# Shaping a minibinder against the glycine cleavage system H protein

Target, the glycine cleavage system H protein: MADLHYPADLRYTKEHEWIRVEGNVGTVGITAFAQDQLGDVVFVEVPAVGAEVVQGKQFGTVESVKTVSDLFSPVSGKVVEVNKALEDHPELVNQDPYGQGWMIKVELKDPAELDALMDSAAYQAFLKEAGH

Starting design, a 63-residue minibinder: MSLLEEWEEERALNIKQVALYQRLLAHPENSSPAKVARARKRLVTYQADLVDVEEKIRRYKAQ

Modelled complex:
Amino acid sequence: MADLHYPADLRYTKEHEWIRVEGNVGTVGITAFAQDQLGDVVFVEVPAVGAEVVQGKQFGTVESVKTVSDLFSPVSGKVVEVNKALEDHPELVNQDPYGQGWMIKVELKDPAELDALMDSAAYQAFLKEAGH
Amino acid sequence: MSLLEEWEEERALNIKQVALYQRLLAHPENSSPAKVARARKRLVTYQADLVDVEEKIRRYKAQ
């Protein structure tokens, strides 16, 4: 198992999504672990700007060469931005999962929802307990 | 993994792939023309793959 990076400024879900909160807006993507497990990403489906997302519910879909997986939202709110670069460059999810591979930006409906998410240390412990 | 198990996993993946591209193509105005064209090709491929794997499963179960 390669050593993978899990930035300390993020919060994480058990479904391997991350969120970076700046003010009242959260940027969402999938972790280094998730992209490593998926393999080469060939397609990302995200909702349109203006759509509502709900904590723990599907917001999109990712297709890799090996599988098709659901994406679950870390928080509830309104989608205010989507990463259009992923239309033609889905490989950015593999290459830079915490930067250029971001997927949606959500205006937070309820900041208290962040309390249900793991910090980096907790997420890494979670992965270790699952045998990773 | 048995051959039947491999075909059933392939079938399950093909079903998800078909559904994904059908959803995209239900609203083609939400994507660039190039993305729509790629999706149409992939949908045709995955639909054919699904037919093929379902036939393999059918023949195996009929033996």
């Amino acid at each position: 198992m390669a050593d993978l990076h899990y930035p300390a400024d993020l919060r994480y879900t058990k479904e391997h999504e991350w969120i970076r909160v700046e003010g009242n807006v959260g940027t969402v993507g999938i972790t280094a672990f998730a992209q490593d497990q998926l393999g080469d990403v060939v397609f990302v489906e995200v909702p349109a700007v203006g759509a509502e997302v709900v904590q723990g519910k599907q917001f999109g879909t990712v297709e890799s060469v090996k599988t098709v997986s659901d994406l679950f939202s870390p928080v509830s709110g309104k989608v205010v931005e989507v990463n259009k670069a992923l239309e033609d460059h889905p490989e950015l999810v593999n290459q830079d999962p915490y930067g250029q591979g971001w997927m949606i930006k959500v205006e937070l409906k309820d900041p208290a929802e962040l309390d249900a998410l793991m910090d980096s240390a907790a997420y890494q412990a979670f992965l270790k307990e699952a045998g990773h | 993994m048995s051959l039947l198990e491999e075909w059933e996993e392939e079938r399950a993946l093909n079903i998800k792939q078909v559904a994904l591209y059908q959803r995209l193509l239900a609203h083609p105005e939400n994507s660039s023309p190039a993305k729509v064209a790629r999706a149409r090709k992939r949908l045709v491929t995955y639909q054919a793959d699904l037919v093929d794997v379902e036939e393999k499963i059918r023949r195996y179960k009929a033996q």

The site centres on the target's strand residues Val42 to Glu45 and Thr61 to Val68, the latter interrupted by a short turn. It mixes nonpolar side chains, such as Phe43 and Val68, with the acids Glu45 and Glu63, while a nearby target helix offers Lys84, Glu87 and Asp88. The binder meets this surface with two helices joined by a loop.

Every structure and binding effect here is a model's prediction, and none is an experimental result. Each round alters the best design so far, and its changes are kept only if the variant ranks better.

## 1. Histidine in place of Arg23

Problem: Arg23, on the binder's first helix, forms a salt bridge with the target's Glu45 and a hydrogen bond to its Thr61. What does histidine do here?

Solution: The variant ranks worse, and the model cannot place it reliably. Shorter and usually uncharged, histidine probably cannot reproduce arginine's pairing with the acid.

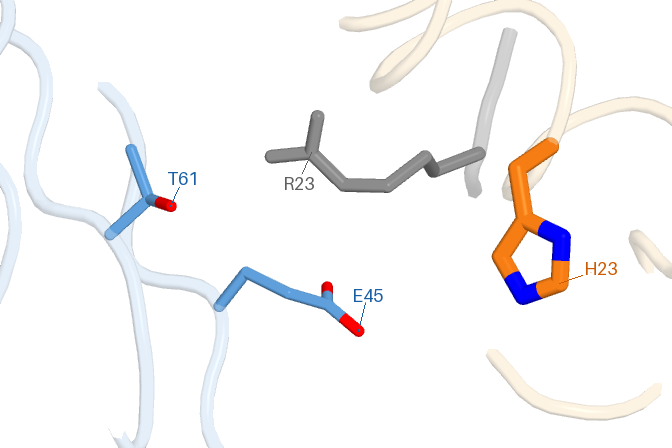
Histidine in place of Arg23 beside target Glu45 and Thr61, with the old side chain gray, the new one orange and target residues blue. In every panel, a dashed line is a polar contact in that particular model; the text counts only contacts that most of the models share.

## 2. Lysine in place of Arg38

Problem: On the second helix, Arg38 hydrogen-bonds to the backbone of target Glu87 and pairs with target Asp88. How does lysine compare?

Solution: It is predicted to bind more tightly, and Lys38 is carried forward. The backbone bond survives while the salt bridge disappears, so the contacts do not explain the gain.

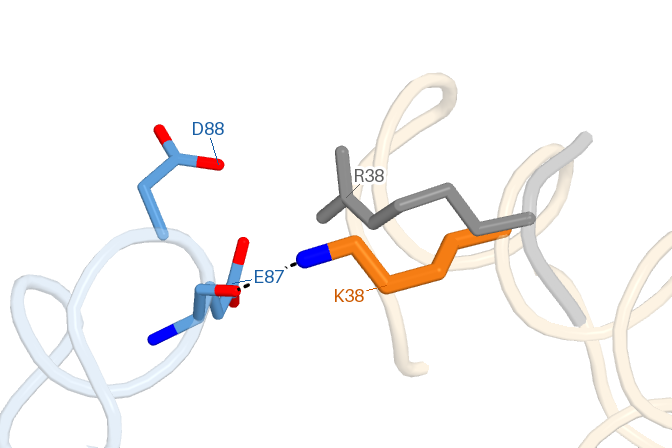
Lysine in place of Arg38, with target Glu87 and Asp88.

## 3. Histidine in place of Arg23, alongside Lys38

Problem: Arg23 still engages the target's Glu45 and Thr61. How does histidine fare now that the binder carries Lys38?

Solution: Again there is a predicted loss. His23 only grazes Glu45, and both polar links are gone, which suggests that it lacks the reach in this setting.

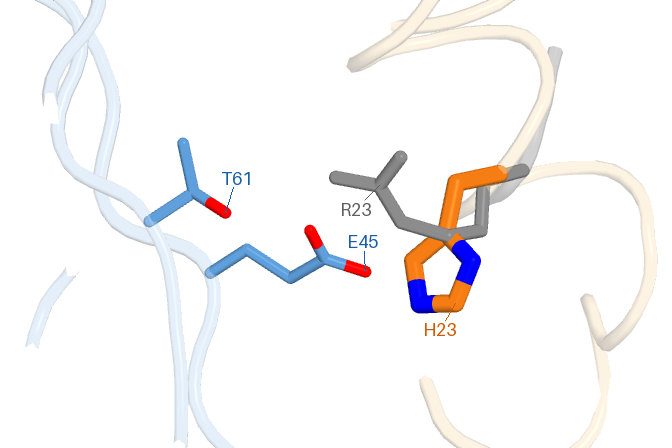
Histidine in place of Arg23, with target Glu45 and Thr61.

## 4. Tyrosine in place of Arg42

Problem: Arg42, on the second helix, donates a hydrogen bond to the backbone of target Val42. What follows if it becomes tyrosine?

Solution: The design ranks far worse, with no dependable bound arrangement. A rigid ring may be unable to bring its hydroxyl to where arginine's flexible chain delivers a donor.

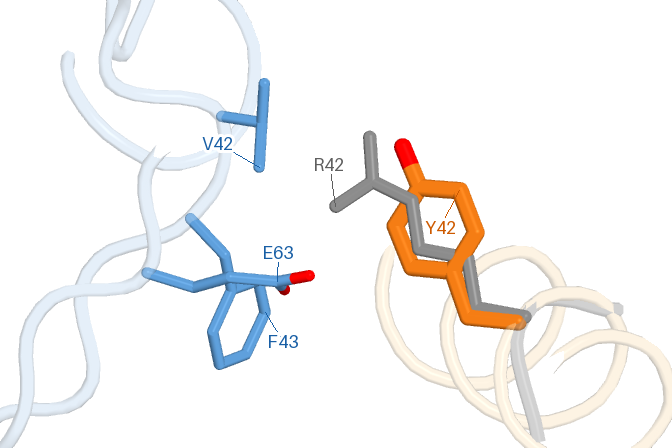
Tyrosine in place of Arg42, laid onto the earlier design's pose, with target Val42, Phe43 and Glu63.

## 5. Valine in place of Arg42

Problem: With Arg42 still bonded to the target's Val42 backbone, what is the effect of a small nonpolar valine?

Solution: Another large predicted loss follows, and the docking is uncertain. Since large and small replacements both suffer, arginine's bond or its positive charge probably matters more than bulk.

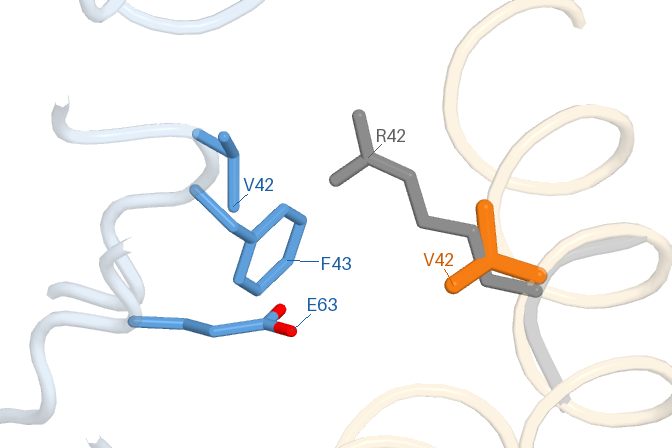
Valine in place of Arg42, laid onto the earlier design's pose, with target Val42, Phe43 and Glu63.

## 6. Glycine in place of Ala48

Problem: The binder's Ala48, on the second helix, makes no lasting contact with the target. What does removing its methyl group do?

Solution: The ranking is essentially unchanged, and alanine stays. Gly48 has no steady partner either. Glycine tends to destabilize helices, but no clear cost shows here.

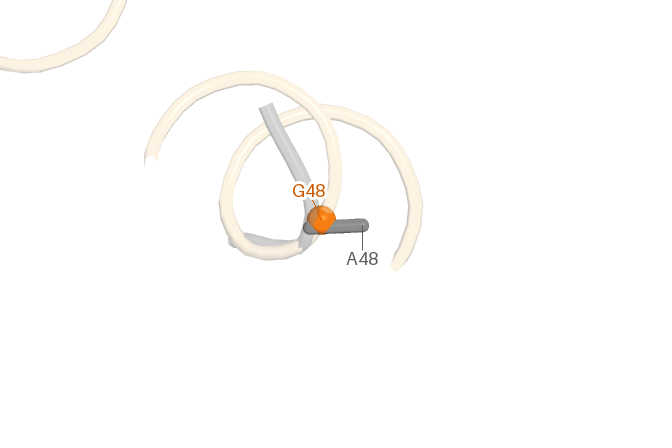
Glycine in place of the binder's Ala48, with no target residue near enough to draw.

## 7. Phenylalanine, glutamate and valine in place of Leu13, Lys16 and Leu20

Problem: Along the first helix, Leu13 lies against target Lys66 and Thr67, Lys16 against target Val68, and Leu20 against target Phe43, Glu45 and Thr61. What happens when all three change?

Solution: The variant is predicted to bind more weakly, and it docks differently. Phe13 meets target Glu91, Val20 meets target Asp40, and Glu16 sits near that same acid. Like charges may repel there, but no single change can be blamed.

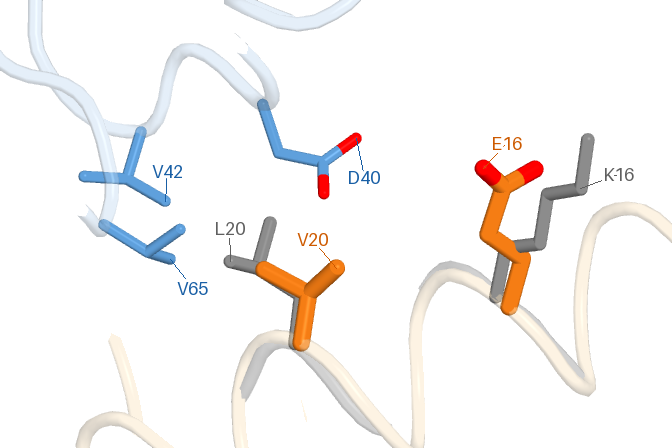
Valine in place of Leu20 and glutamate in place of Lys16, with the old binder laid onto the new pose, beside target Asp40, Val42 and Val65.

## 8. Phenylalanine in place of Tyr21

Problem: Tyr21, on the first helix, rests against the target's Phe43 and Glu63 and hydrogen-bonds to the latter. How does the ring do without its hydroxyl?

Solution: It ranks worse. Phe21 keeps both neighbours, and the binder's Arg42 gains a packing contact with target Val42, but the bond to Glu63 is lost. That bond is the likely difference.

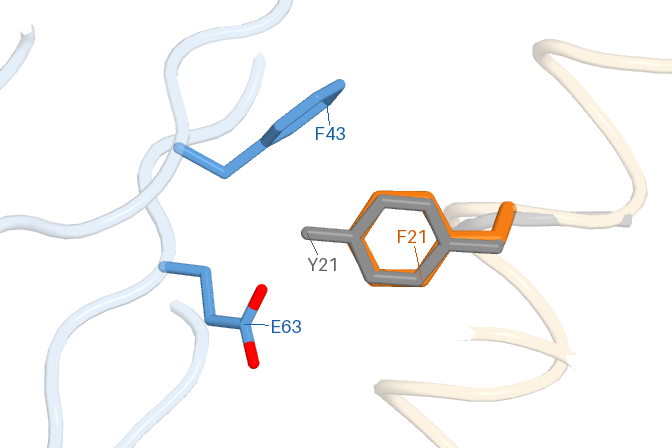
Phenylalanine in place of Tyr21, with target Phe43 and Glu63.

## 9. Tryptophan, tyrosine and glycine in place of Leu13, Leu20 and Ser32

Problem: Leu13 touches target Lys66 and Thr67, and Leu20 touches target Phe43, Glu45 and Thr61. Ser32, in the binder's loop, hydrogen-bonds to target Glu87. What comes of replacing all three?

Solution: The predicted loss is large, and no trustworthy complex emerges. The rings may crowd the interface, and glycine lacks serine's hydroxyl, but these effects cannot be separated.

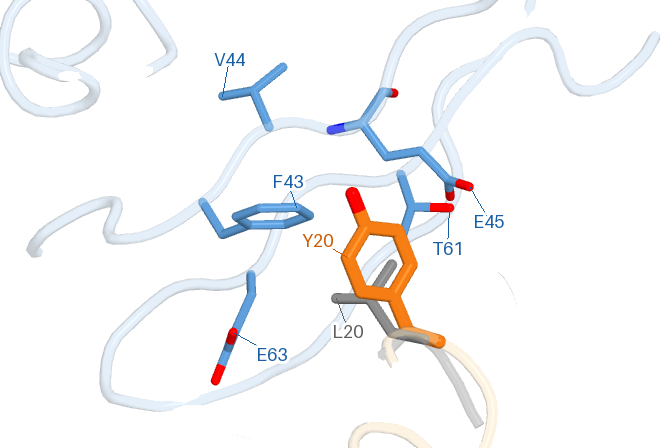
Tyrosine in place of Leu20, laid onto the earlier design's pose, with target Phe43, Val44, Glu45, Thr61 and Glu63.

## 10. Isoleucine in place of Leu20

Problem: Leu20 sits against the target's Phe43, Glu45 and Thr61. How does its isomer compare?

Solution: Isoleucine ranks worse and leaves the binder's placement in doubt. It matches leucine in size but branches next to the backbone, so shape probably matters here.

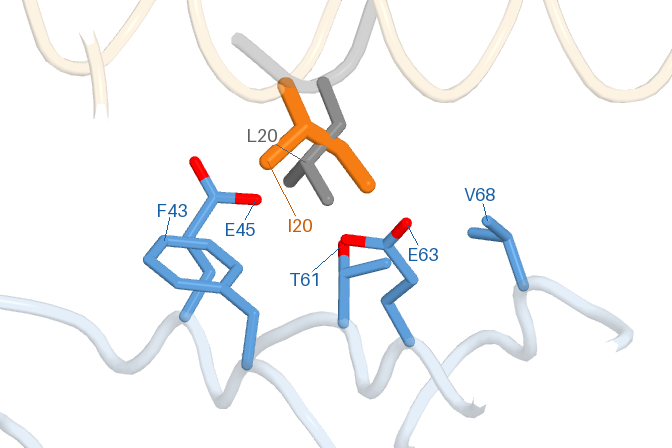
Isoleucine in place of Leu20, with target Phe43, Glu45, Thr61, Glu63 and Val68.

## 11. Asparagine in place of Gln17

Problem: From the first helix, Gln17 hydrogen-bonds to target Glu63. What happens when its amide is one carbon closer to the backbone?

Solution: Predicted binding is much weaker, and the model settles on no reliable position. Asparagine may fall short of Glu63, and it also suits helices less well.

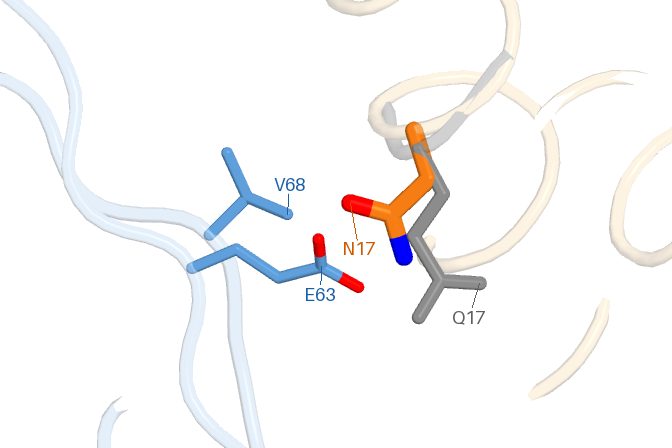
Asparagine in place of Gln17, laid onto the earlier design's pose, with target Glu63 and Val68.

## 12. Tyrosine in place of Ser32

Problem: Ser32 links the binder's loop to target Glu87 through a hydrogen bond. What does a hydroxyl carried on a ring do instead?

Solution: The result is a predicted loss. Tyr32 leans against target Lys84 and Glu87 and hydrogen-bonds to Lys84. The added contacts apparently do not repay giving up the bond to Glu87.

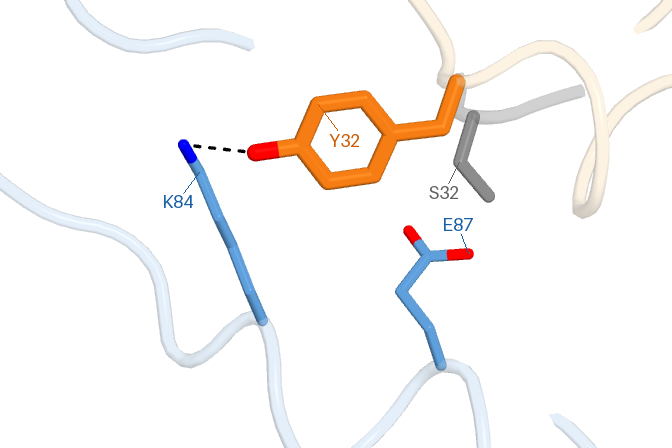
Tyrosine in place of Ser32, with target Lys84 and Glu87.

## 13. Leucine in place of Tyr21

Problem: Tyr21 touches target Phe43 and both touches and bonds to target Glu63. How does an aliphatic side chain fare?

Solution: Leucine ranks far worse, with no convincing docked structure. Phenylalanine, which removes only the hydroxyl, costs less, so the ring probably contributes too.

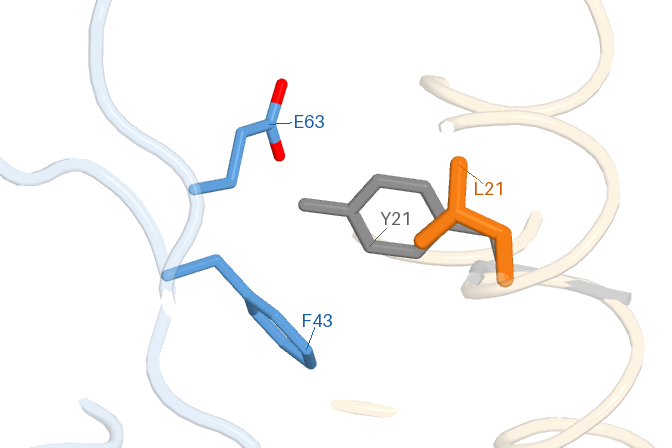
Leucine in place of Tyr21, laid onto the earlier design's pose, with target Phe43 and Glu63.

## 14. Valine in place of Leu24

Problem: Late in the first helix, Leu24 contacts the target's Phe43. What does the smaller valine do?

Solution: It brings a large predicted gain, and Val24 joins the best design so far. Its partner is still Phe43, so the contacts alone give no explanation. Perhaps a shorter side chain lets the helix settle more comfortably against the ring.

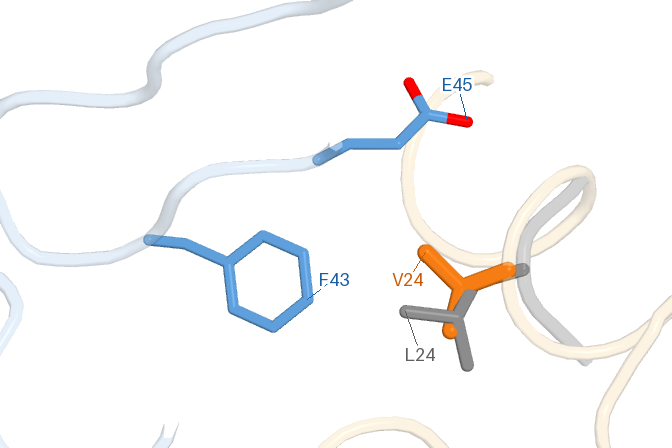
Valine in place of Leu24, with target Phe43 and Glu45.

## 15. Glutamine in place of Lys35

Problem: Lys35, on the second helix, lies along target Phe43 and Glu87 and hydrogen-bonds to the backbone of target Val44. What follows from a neutral amide here?

Solution: The design ranks better, and Gln35 is kept. It retains the Phe43 and Glu87 contacts but loses the backbone bond, while the binder's Arg23 now also nestles against target Glu45. A neutral group may be easier to bury beside Phe43.

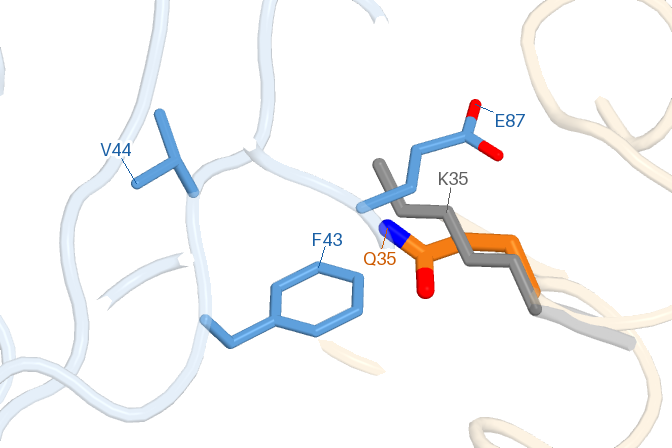
Glutamine in place of Lys35, with target Phe43, Val44 and Glu87.

## 16. Serine in place of Leu13

Problem: Leu13 covers the target's Lys66 and Thr67. What is the effect of a small polar residue?

Solution: The variant is predicted to bind far more weakly. Ser13 only brushes Lys66, and the binder's Arg23 loses its packing against target Glu45. Leucine's nonpolar bulk probably helps seat the helix.

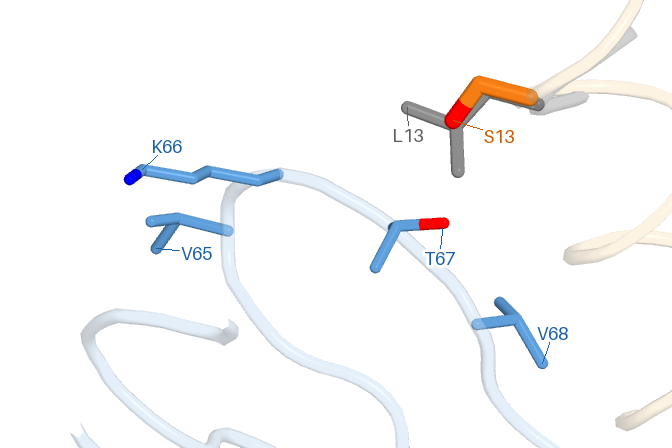
Serine in place of Leu13, with target Val65, Lys66, Thr67 and Val68.

## 17. Phenylalanine in place of Leu20

Problem: Leu20 still meets target Phe43, Glu45 and Thr61. How does an aromatic ring fare as the only change?

Solution: It ranks far worse. Phe20 keeps those partners and adds target Val68, and Gln35 gains a bond to the target's Val44 backbone. However, the binder's Arg23 and Val24 lose their packing with target Glu45 and Phe43, respectively. The rigid ring may be prying its neighbours away.

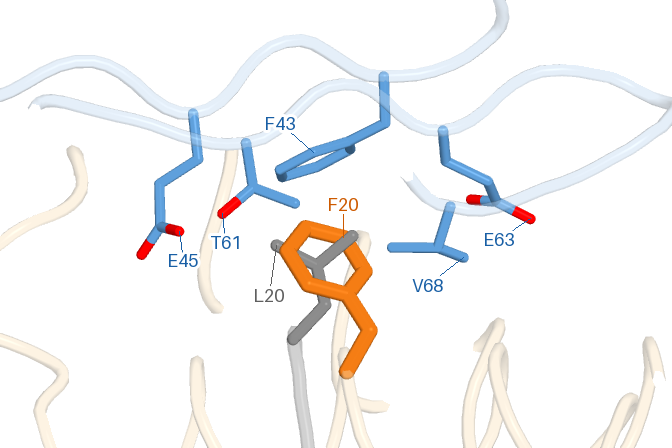
Phenylalanine in place of Leu20, with target Phe43, Glu45, Thr61, Glu63 and Val68.

## 18. Glutamate in place of Gln35

Problem: Gln35 rests on the target's Phe43 and Glu87. What happens with an acid of nearly the same shape?

Solution: A large predicted loss results, and the binding mode is unclear. Glutamate would put negative charge beside Glu87, so repulsion is a likely cause, given that lysine and glutamine are both accommodated.

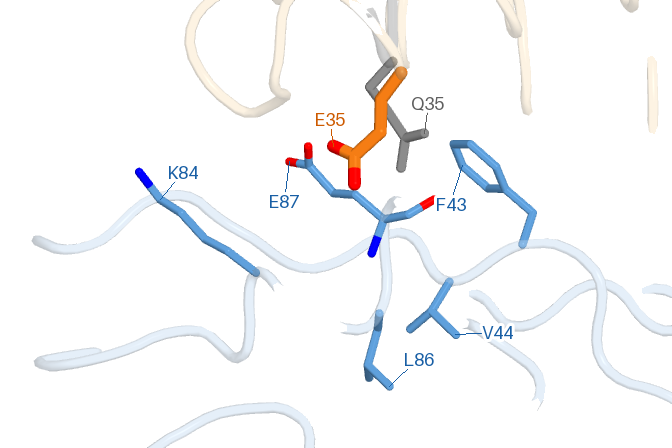
Glutamate in place of Gln35, laid onto the earlier design's pose, with target Phe43, Val44, Lys84, Leu86 and Glu87.

## 19. Arginine, methionine and histidine in place of Gln17, Leu20 and Arg23

Problem: Gln17 bonds to target Glu63, and Leu20 touches target Phe43, Glu45 and Thr61. Arg23 lies against Glu45, pairs with its charge and bonds to Thr61. What do the three changes do together?

Solution: They are predicted to tighten binding, and all are kept. Arg17 forms a salt bridge with Glu63 and bonds to the target's Val65 backbone. Met20 spreads across target Phe43, Thr61, Val62, Glu63 and Val68. His23 hydrogen-bonds to Glu45, which the binder's Val24 now touches. The binder's Asn30 also bonds to Glu45 and meets target Val46.

No one change can take the credit. Histidine alone ranked worse twice, so it may suit these new neighbours or simply be outweighed by them.

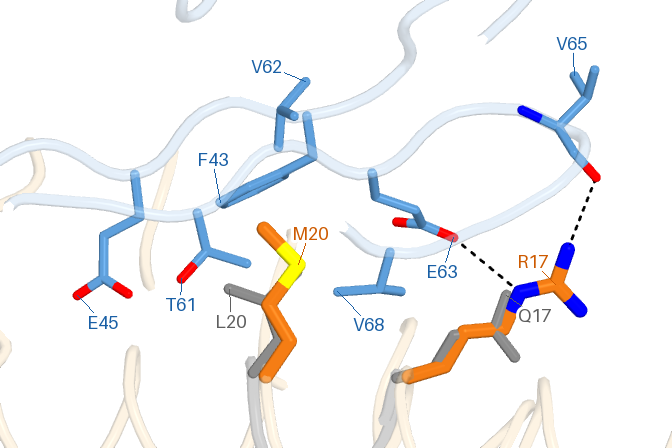
Methionine in place of Leu20 and arginine in place of Gln17, with target Phe43, Glu45, Thr61, Val62, Glu63, Val65 and Val68.

## What this target wants from a binder

The best design overall comes from round 19 and carries Arg17, Met20, His23, Val24, Gln35 and Lys38. It ranks far better than the start, and its interface is predicted with confidence.

Final design: MSLLEEWEEERALNIKRVAMYQHVLAHPENSSPAQVAKARKRLVTYQADLVDVEEKIRRYKAQ

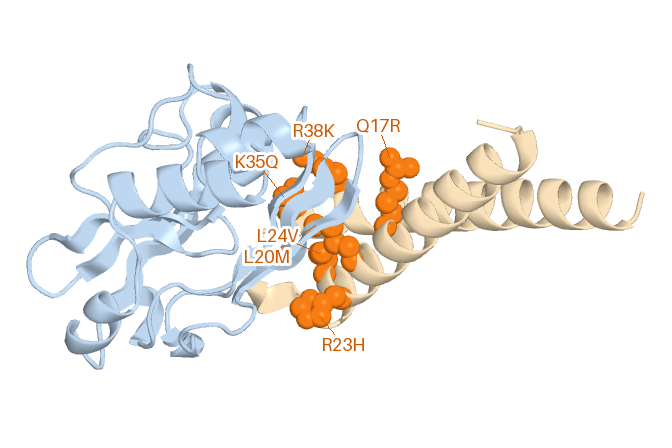
The whole final complex, with the target pale blue, the binder pale orange and the side chains that differ from the start as orange spheres.

The predictions favor well-fitted packing around the target's Phe43: compact valine at binder position 24, tyrosine at 21, neutral glutamine at 35, and leucine or, in the final combination, flexible methionine at 20. Leu13 supplies nonpolar bulk over target Lys66 and Thr67.

They also favor hydrogen-bond donors facing the target's acids and backbone. Target Glu63 receives the binder's Tyr21, Tyr46 and a long donor at 17. Target Glu45 takes arginine at 23, with histidine supported only alongside Arg17 and Met20. The binder's Ser32 and Lys38 hold target Glu87, and Arg42 reaches the target's Val42 backbone.

The predictions argue against shortening binder residues 13 or 17, placing a ring or an early branch at 20, removing the hydroxyl at 21, putting tyrosine at 32 or an acid at 35, and trading Arg42 for tyrosine or valine. A residue that touches more of the target does not necessarily improve predicted binding, so judge each change by what its neighbours keep as well.